Mutating a nanobody against a nucleotidyl transferase domain protein

The target is a polymerase nucleotidyl transferase domain-containing protein from an unclassified Spirochaetota bacterium, and the binder is a 115-residue nanobody.

Target sequence, possibly one domain of the full protein: MLSPEEISKKMIHEMEKRLGSRLRKVILIGSMARRDNTPESDYDCIAVVGEVTPEILDIIDDISGEMLYAYNSVFSIIPISETRYHDEKFNPLLINAGREGVVIWPAAV

Starting nanobody: EVQLVESGGGLVQAGESLRLSCAASGSIANAVTVGWYRQPPGKQREGVAAIDIFGELIYAESVKGRFAISKANAKNTVYLQMNSLRPEDTAVYYCKVRIRFALYWGQGTQVTVSS

Co-folded model of the target and the binder:
Amino acid sequence: MLSPEEISKKMIHEMEKRLGSRLRKVILIGSMARRDNTPESDYDCIAVVGEVTPEILDIIDDISGEMLYAYNSVFSIIPISETRYHDEKFNPLLINAGREGVVIWPAAV
Amino acid sequence: EVQLVESGGGLVQAGESLRLSCAASGSIANAVTVGWYRQPPGKQREGVAAIDIFGELIYAESVKGRFAISKANAKNTVYLQMNSLRPEDTAVYYCKVRIRFALYWGQGTQVTVSS
Repeated sequence: MLSPEEISKKMIHEMEKRLGSRLRKVILIGSMARRDNTPESDYDCIAVVGEVTPEILDIIDDISGEMLYAYNSVFSIIPISETRYHDEKFNPLLINAGREGVVIWPAAV
Repeated sequence: EVQLVESGGGLVQAGESLRLSCAASGSIANAVTVGWYRQPPGKQREGVAAIDIFGELIYAESVKGRFAISKANAKNTVYLQMNSLRPEDTAVYYCKVRIRFALYWGQGTQVTVSS
């Protein structure tokens, strides 16, 4: 049985592999970030990318499907361009990510 | 559970326009993405246009400047305005909606562009 941390590392590995340099940051949000999660909790994530394209959307949807299939783990991954991530000041999702989010990639140096 | 029904496809000549509609049986206001895909004859399905949860409009390069995606949340409907159609736009067009992790697909509508 993999821990939530191990499962998150599996998802991050797929993101790195399939997105490469297009991936800029991954932020865990919601109950997992607040540490009030249950065993049934979903992984809610924001994926900061250079530019959001139809290909990026497909890759992220495929990774979510793979995590459910291989690990019975539900990932809700919301892509956002790096420009919008830094510029959007009033979106409630991004405000909450800034206050409660945990950067899970890149790893701290 | 959301059901999606596309309409507005048909046979047109190159240079003409079509407007596709996708009616959803439930709310799309909180969808992570709503969008359009197409499958050309004998090819893999490819993304055409999407609207994300932040309201950003996302287009494949091949359709930028010619296609416009929009949605009317009050009507639970997604639209694709297709202008300056070309024979290579011939495909079955599918509506897709993602709510959290779940993906919902329509049955598709045929668009055929003759030269």

Every structure and outcome here is a computer prediction, untested by experiment. Residues are numbered sequentially along each chain, without an antibody numbering scheme.

The starting design uses all three binding loops. In CDR1, Val32 and Thr33 rest on target Ile78 and Leu57, respectively. In CDR2, Phe54 lies among target Ile78, Ile80, Arg84, Asn91, Leu93 and Leu94, Glu56 pairs with target Arg84, and Ile58 covers target Val52, Thr53 and Pro54. In CDR3, Lys96 and Arg98 form salt bridges with target Asp61, and Arg100 with target Asp42 and Asp44. Framework Tyr37 hydrogen-bonds to target Asp58.

Each candidate is made from the best design so far, the parent, and compared with it. Its mutations carry forward only if it becomes the new parent.

Problem: What does isoleucine in place of Phe54 do in CDR2?

Solution: Predicted binding is reduced. Isoleucine still touches target Arg84, but loses the backbone hydrogen bond to it and the ring's contacts with target Ile78, Ile80, Asn91, Leu93 and Leu94. A smaller, branched side chain seems unable to span this largely hydrophobic patch.

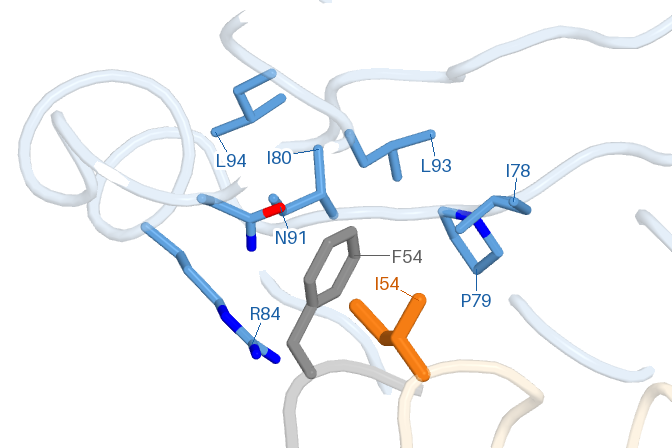
Isoleucine in place of Phe54, with the old side chain gray, the new one orange, and target residues including Ile78, Arg84 and Leu93 blue. Each close-up shows one of several predicted models, with close polar atoms joined by dashes; the text goes by what most predictions agree on, which may be fewer bonds.

Problem: How does CDR2 take tyrosine in place of Ile58?

Solution: The modelled interface deteriorates sharply. Tyrosine keeps target Val52 and Pro54 but loses Thr53. Binder Asp52 gains a salt bridge to target Arg84, while the hydrogen bonds from binder Tyr37 and the Phe54 backbone disappear, suggesting that the bulky ring shifts the nanobody.

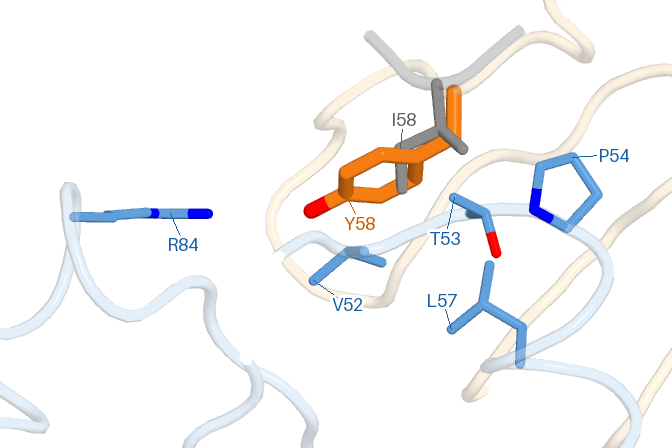
Tyrosine in place of Ile58, beside target Val52, Thr53 and Pro54.

Problem: What about tyrosine in place of Phe54 together with histidine in place of Ile58?

Solution: The pair is predicted to be harmful. Tyr54 retains only target Ile78, and His58 trades target Thr53 for Leu57. Binder Ala50 and Ile53 gain packing, but Val32 leaves target Ile78, Tyr37 loses its hydrogen bond, and Arg100 parts from target Asp42. This candidate cannot divide the blame between its mutations.

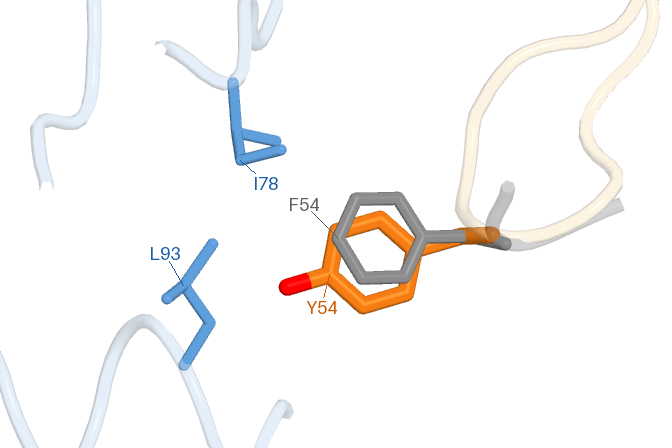
Tyrosine in place of Phe54 near target Ile78 and Leu93, with the old binder laid onto the new pose.

Problem: What follows from arginine in place of Gly55 in CDR2 and isoleucine in place of Leu103 in CDR3?

Solution: Predicted binding is improved, and this candidate becomes the parent. Gly55 has no lasting contact, and Arg55 only grazes target Arg84. Ile103 rests on target Asp61 just as leucine does. These contacts do not explain the gain, and neither mutation can claim it alone.

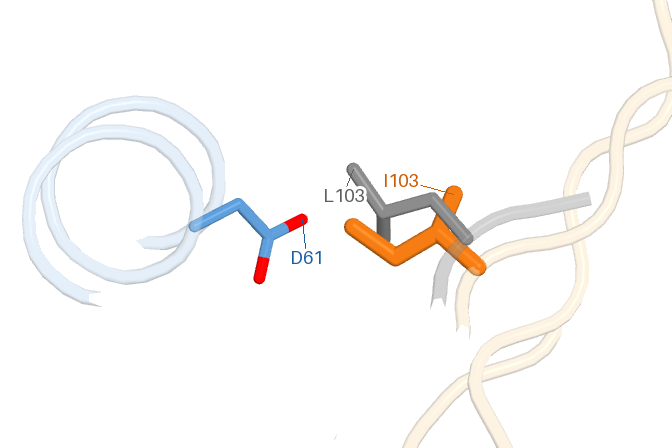
Isoleucine in place of Leu103, beside target Asp61.

Problem: How does lysine in place of Phe54 fare?

Solution: Predicted binding is greatly reduced. The parent's ring contacts target Ile78, Ile80, Arg84, Asn91 and Leu94, whereas this candidate cannot be placed reliably. A positive charge is probably ill suited to hydrophobic surroundings bordered by an arginine.

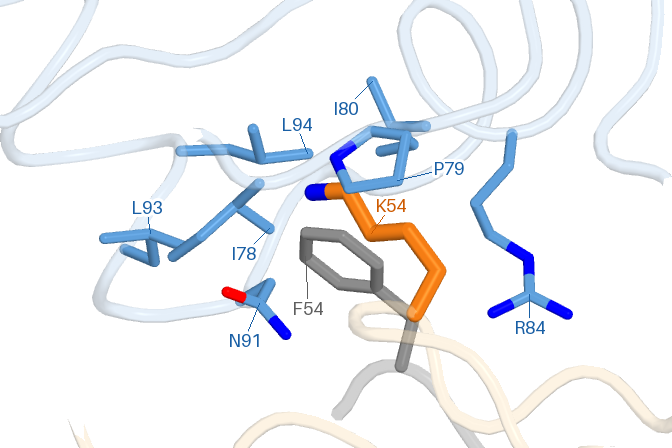
Lysine in place of Phe54, laid onto the parent's pose among target Ile78, Ile80, Arg84 and Leu94.

Problem: What happens with valine in place of Ile53 in CDR2?

Solution: The modelled interface deteriorates. Isoleucine only brushes target Ile78, and valine, one carbon smaller, brushes target Ile78 and Asn91. Such faint contacts leave the loss unexplained.

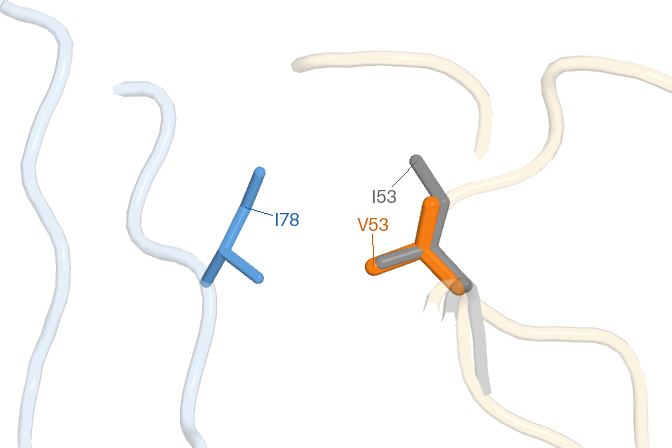
Valine in place of Ile53, near target Ile78.

Problem: What does histidine in place of Arg98 do in CDR3?

Solution: It is predicted to be very harmful. Arginine forms a salt bridge with target Asp61 and a hydrogen bond to the backbone of target Ile77. The candidate's pose is uncertain, but histidine, shorter and mostly neutral, is unlikely to do both jobs.

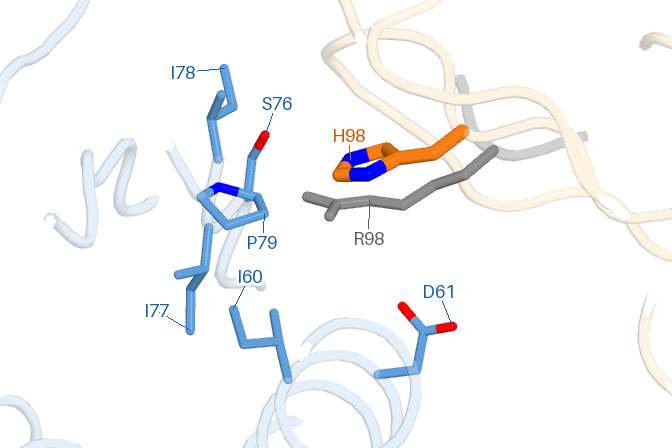
Histidine in place of Arg98, with target Asp61 and Ile77.

Problem: How about isoleucine in place of Val32, along with glutamine in place of Arg55?

Solution: Predicted binding is reduced. In CDR1, Ile32 meets target Ile78 as valine does, while in CDR2, Gln55 gives up a glancing contact with target Arg84. These small differences identify neither a cause nor the mutation responsible.

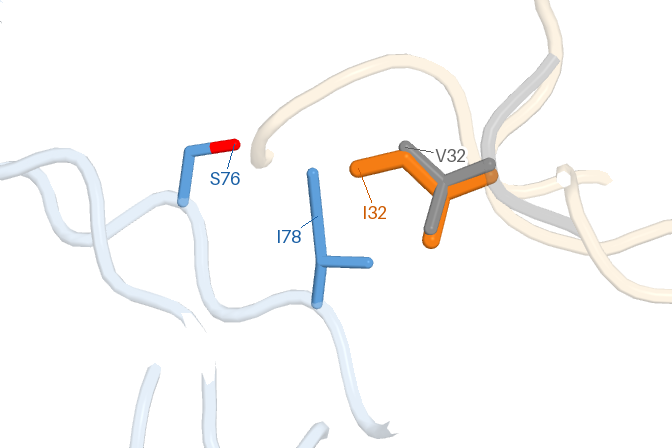
Isoleucine in place of Val32, beside target Ser76 and Ile78.

Problem: What comes of valine in place of Phe54 and glutamate in place of Arg100?

Solution: The modelled interface deteriorates severely, leaving no dependable pose. Valine removes the ring from the patch around target Ile78, and glutamate puts a negative charge where arginine pairs with target Asp42 and Asp44. Lost packing and charge repulsion could both contribute.

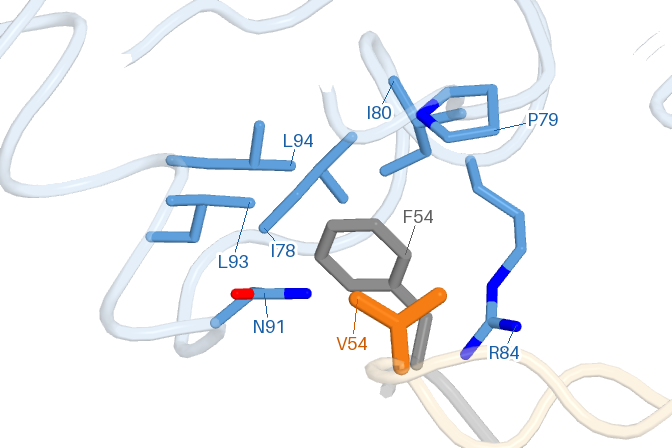
Valine in place of Phe54, with target Ile78, Ile80, Arg84 and Leu94.

Problem: What does tyrosine in place of Phe54 do by itself?

Solution: Predicted binding is sharply reduced, and the nanobody has no well-defined placement. The only addition is a hydroxyl, which may lack room or a hydrogen-bonding partner near target Ile78, Ile80 and Leu94. Being aromatic is apparently not enough here.

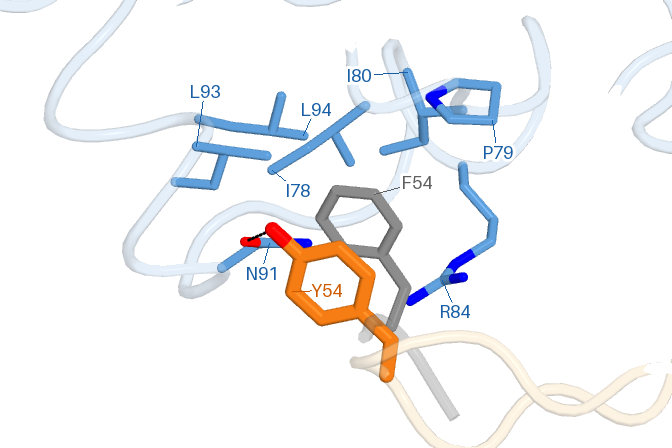
Tyrosine in place of Phe54, with target Ile78, Ile80, Asn91 and Leu94.

Problem: How does the interface respond to lysine in place of Arg98?

Solution: The mutation is predicted to be very harmful. Lysine keeps the salt bridge to target Asp61 but loses the hydrogen bond to the target's Ile77 backbone. Binder Val32 and Thr33 also come away from target Ile78 and Leu57. Taken with the histidine result, this suggests that arginine's reach and broad hydrogen-bonding tip matter beyond its charge.

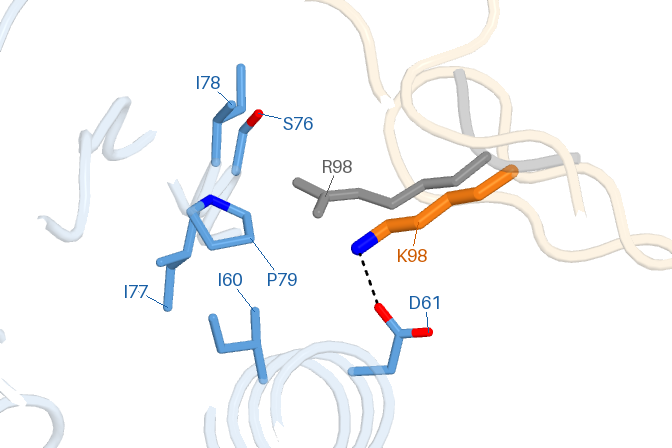
Lysine in place of Arg98, near target Asp61, Ile77 and Ile78.

Problem: What is the effect of glutamine in place of Phe54?

Solution: Predicted binding is greatly reduced. Glutamine hydrogen-bonds to target Asn91 and touches Leu93, but gives up the ring's broad packing. Binder Arg98 moves its hydrogen bond from the backbone of target Ile77 to that of Phe75, and binder Arg100 loses target Asp44. New contacts, including a salt bridge from binder Lys64 to target Glu51, appear not to compensate.

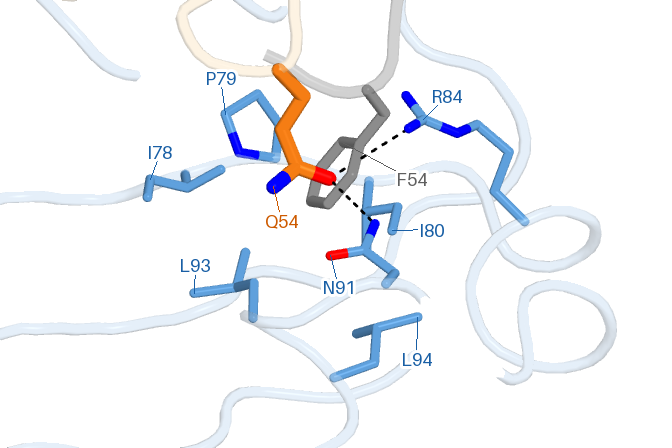
Glutamine in place of Phe54, among target Ile78, Asn91 and Leu93.

Problem: What about tryptophan in place of Thr33 in CDR1, combined with tyrosine in place of Phe54?

Solution: The modelled interface deteriorates markedly. Trp33 keeps target Leu57 and adds Asp61, while Tyr54 reaches only target Ile78 and Leu93. Binder Arg98 loses its bond to target Ile77, and binder Arg100 its bridge to target Asp44. Target Glu51 gains binder Lys64 as a partner but also nears the like-charged binder Glu61. Since Tyr54 alone is already very harmful in prediction, tryptophan's share is unclear.

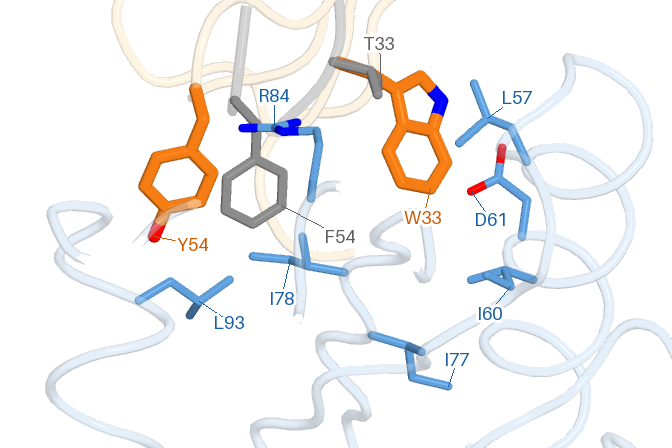
Tryptophan in place of Thr33 and tyrosine in place of Phe54, with target Leu57, Asp61, Ile78 and Leu93.

Problem: How does CDR3 take proline in place of Phe101?

Solution: Predicted binding is strongly reduced. Proline keeps the contact with target Val74, and binder Arg100 gains packing against target Asp42 and Ser76. However, binder Arg98 loses its bond to target Ile77, and binder Thr33 leaves target Leu57. Proline's constrained backbone may reshape the loop.

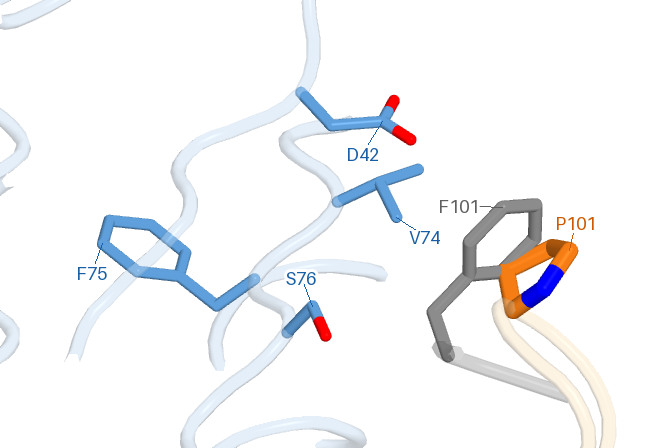
Proline in place of Phe101, near target Asp42, Val74 and Ser76.

Problem: What does valine in place of Phe54 do alone?

Solution: It is predicted to be highly harmful, and no trustworthy pose emerges. Like isoleucine, valine is probably too small to cover target Ile78, Ile80 and Leu94. It causes a large loss without Glu100, so the earlier pairing says little about that glutamate.

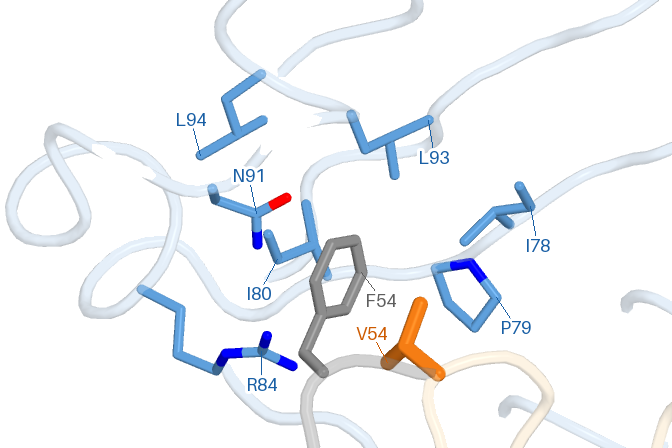
Valine in place of Phe54, among target Ile78, Ile80, Asn91 and Leu94.

Problem: What happens with glycine in place of Arg100 and arginine in place of Phe101?

Solution: The modelled interface deteriorates. Gly100 just skims target Ser76, and the salt bridges to target Asp42 and Asp44 are gone. Arg101 lies against target Val74 without taking them over. Their loss is a plausible cause, though the mutations are not tested separately.

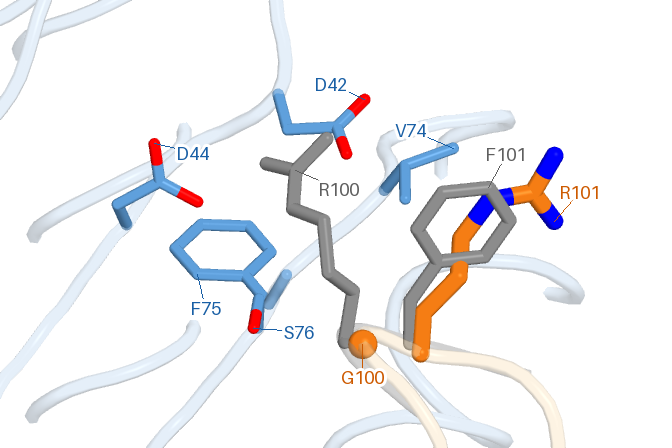
Glycine in place of Arg100 and arginine in place of Phe101, with target Asp42, Asp44 and Val74.

Problem: How does threonine in place of Asp52 fare in CDR2?

Solution: The modelled interface improves, making this candidate the parent. Aspartate grazes target Pro79, while threonine has no persistent target contact. Nearby, binder Phe54 trades packing on target Arg84 for Pro79, and binder Glu56 settles against target Ser81 and hydrogen-bonds to its backbone. The benefit seems indirect, perhaps because removing a charge lets the loop sit better.

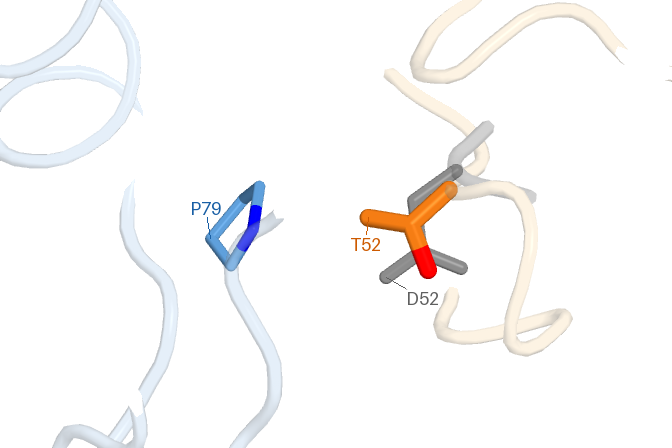
Threonine in place of Asp52, near target Pro79.

Problem: What is the effect of aspartate in place of Phe101?

Solution: Predicted binding is essentially unchanged, and the parent stays. Aspartate still contacts target Val74, although it sits near the like-charged target Asp42 and binder Tyr37 loses its packing on target Asp58. The ring appears dispensable here, which fits a backbone explanation for the proline result.

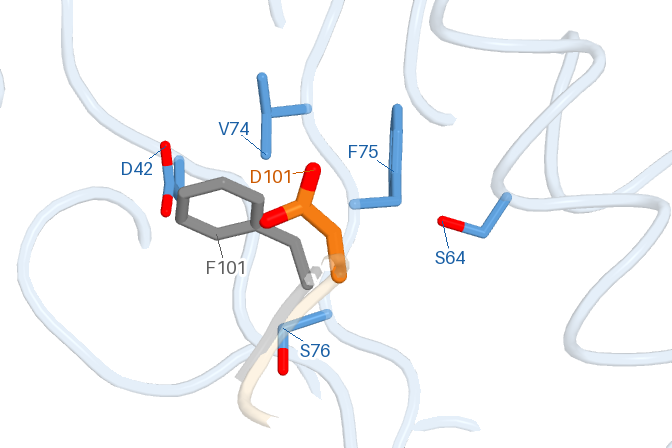
Aspartate in place of Phe101, beside target Asp42 and Val74.

The best design overall carries threonine in place of Asp52, arginine in place of Gly55 and isoleucine in place of Leu103. Its predicted binding is greatly improved over the start, and its interface is modelled with confidence.

Final nanobody: EVQLVESGGGLVQAGESLRLSCAASGSIANAVTVGWYRQPPGKQREGVAAITIFRELIYAESVKGRFAISKANAKNTVYLQMNSLRPEDTAVYYCKVRIRFAIYWGQGTQVTVSS

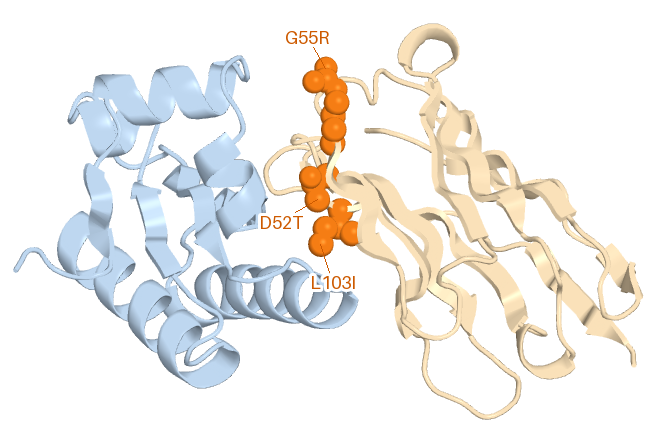
The final complex, with the target pale blue, the binder pale orange and the side chains that differ from the start as orange spheres.

Against this target, the predictions favor a hydrophobic anchor in CDR2 and positive side chains in CDR3. Binder position 54 wants phenylalanine, fitted against target Ile78, Pro79, Ile80, Asn91, Leu93 and Leu94. Position 98 wants arginine, linking target Asp61 to the Ile77 backbone. Binder Lys96 also pairs with target Asp61, and binder Arg100 with target Asp42 and Asp44, although neither is tested in isolation.

Around these anchors, the predictions favor isoleucine at binder positions 53 and 58, threonine over aspartate at 52, and Arg55 with Ile103 as a pair. They argue against smaller, polar or charged replacements for Phe54, and even against tyrosine there. Also best avoided are lysine or histidine at 98, tyrosine at 58, and proline at 101, a position where aspartate is predicted to be harmless.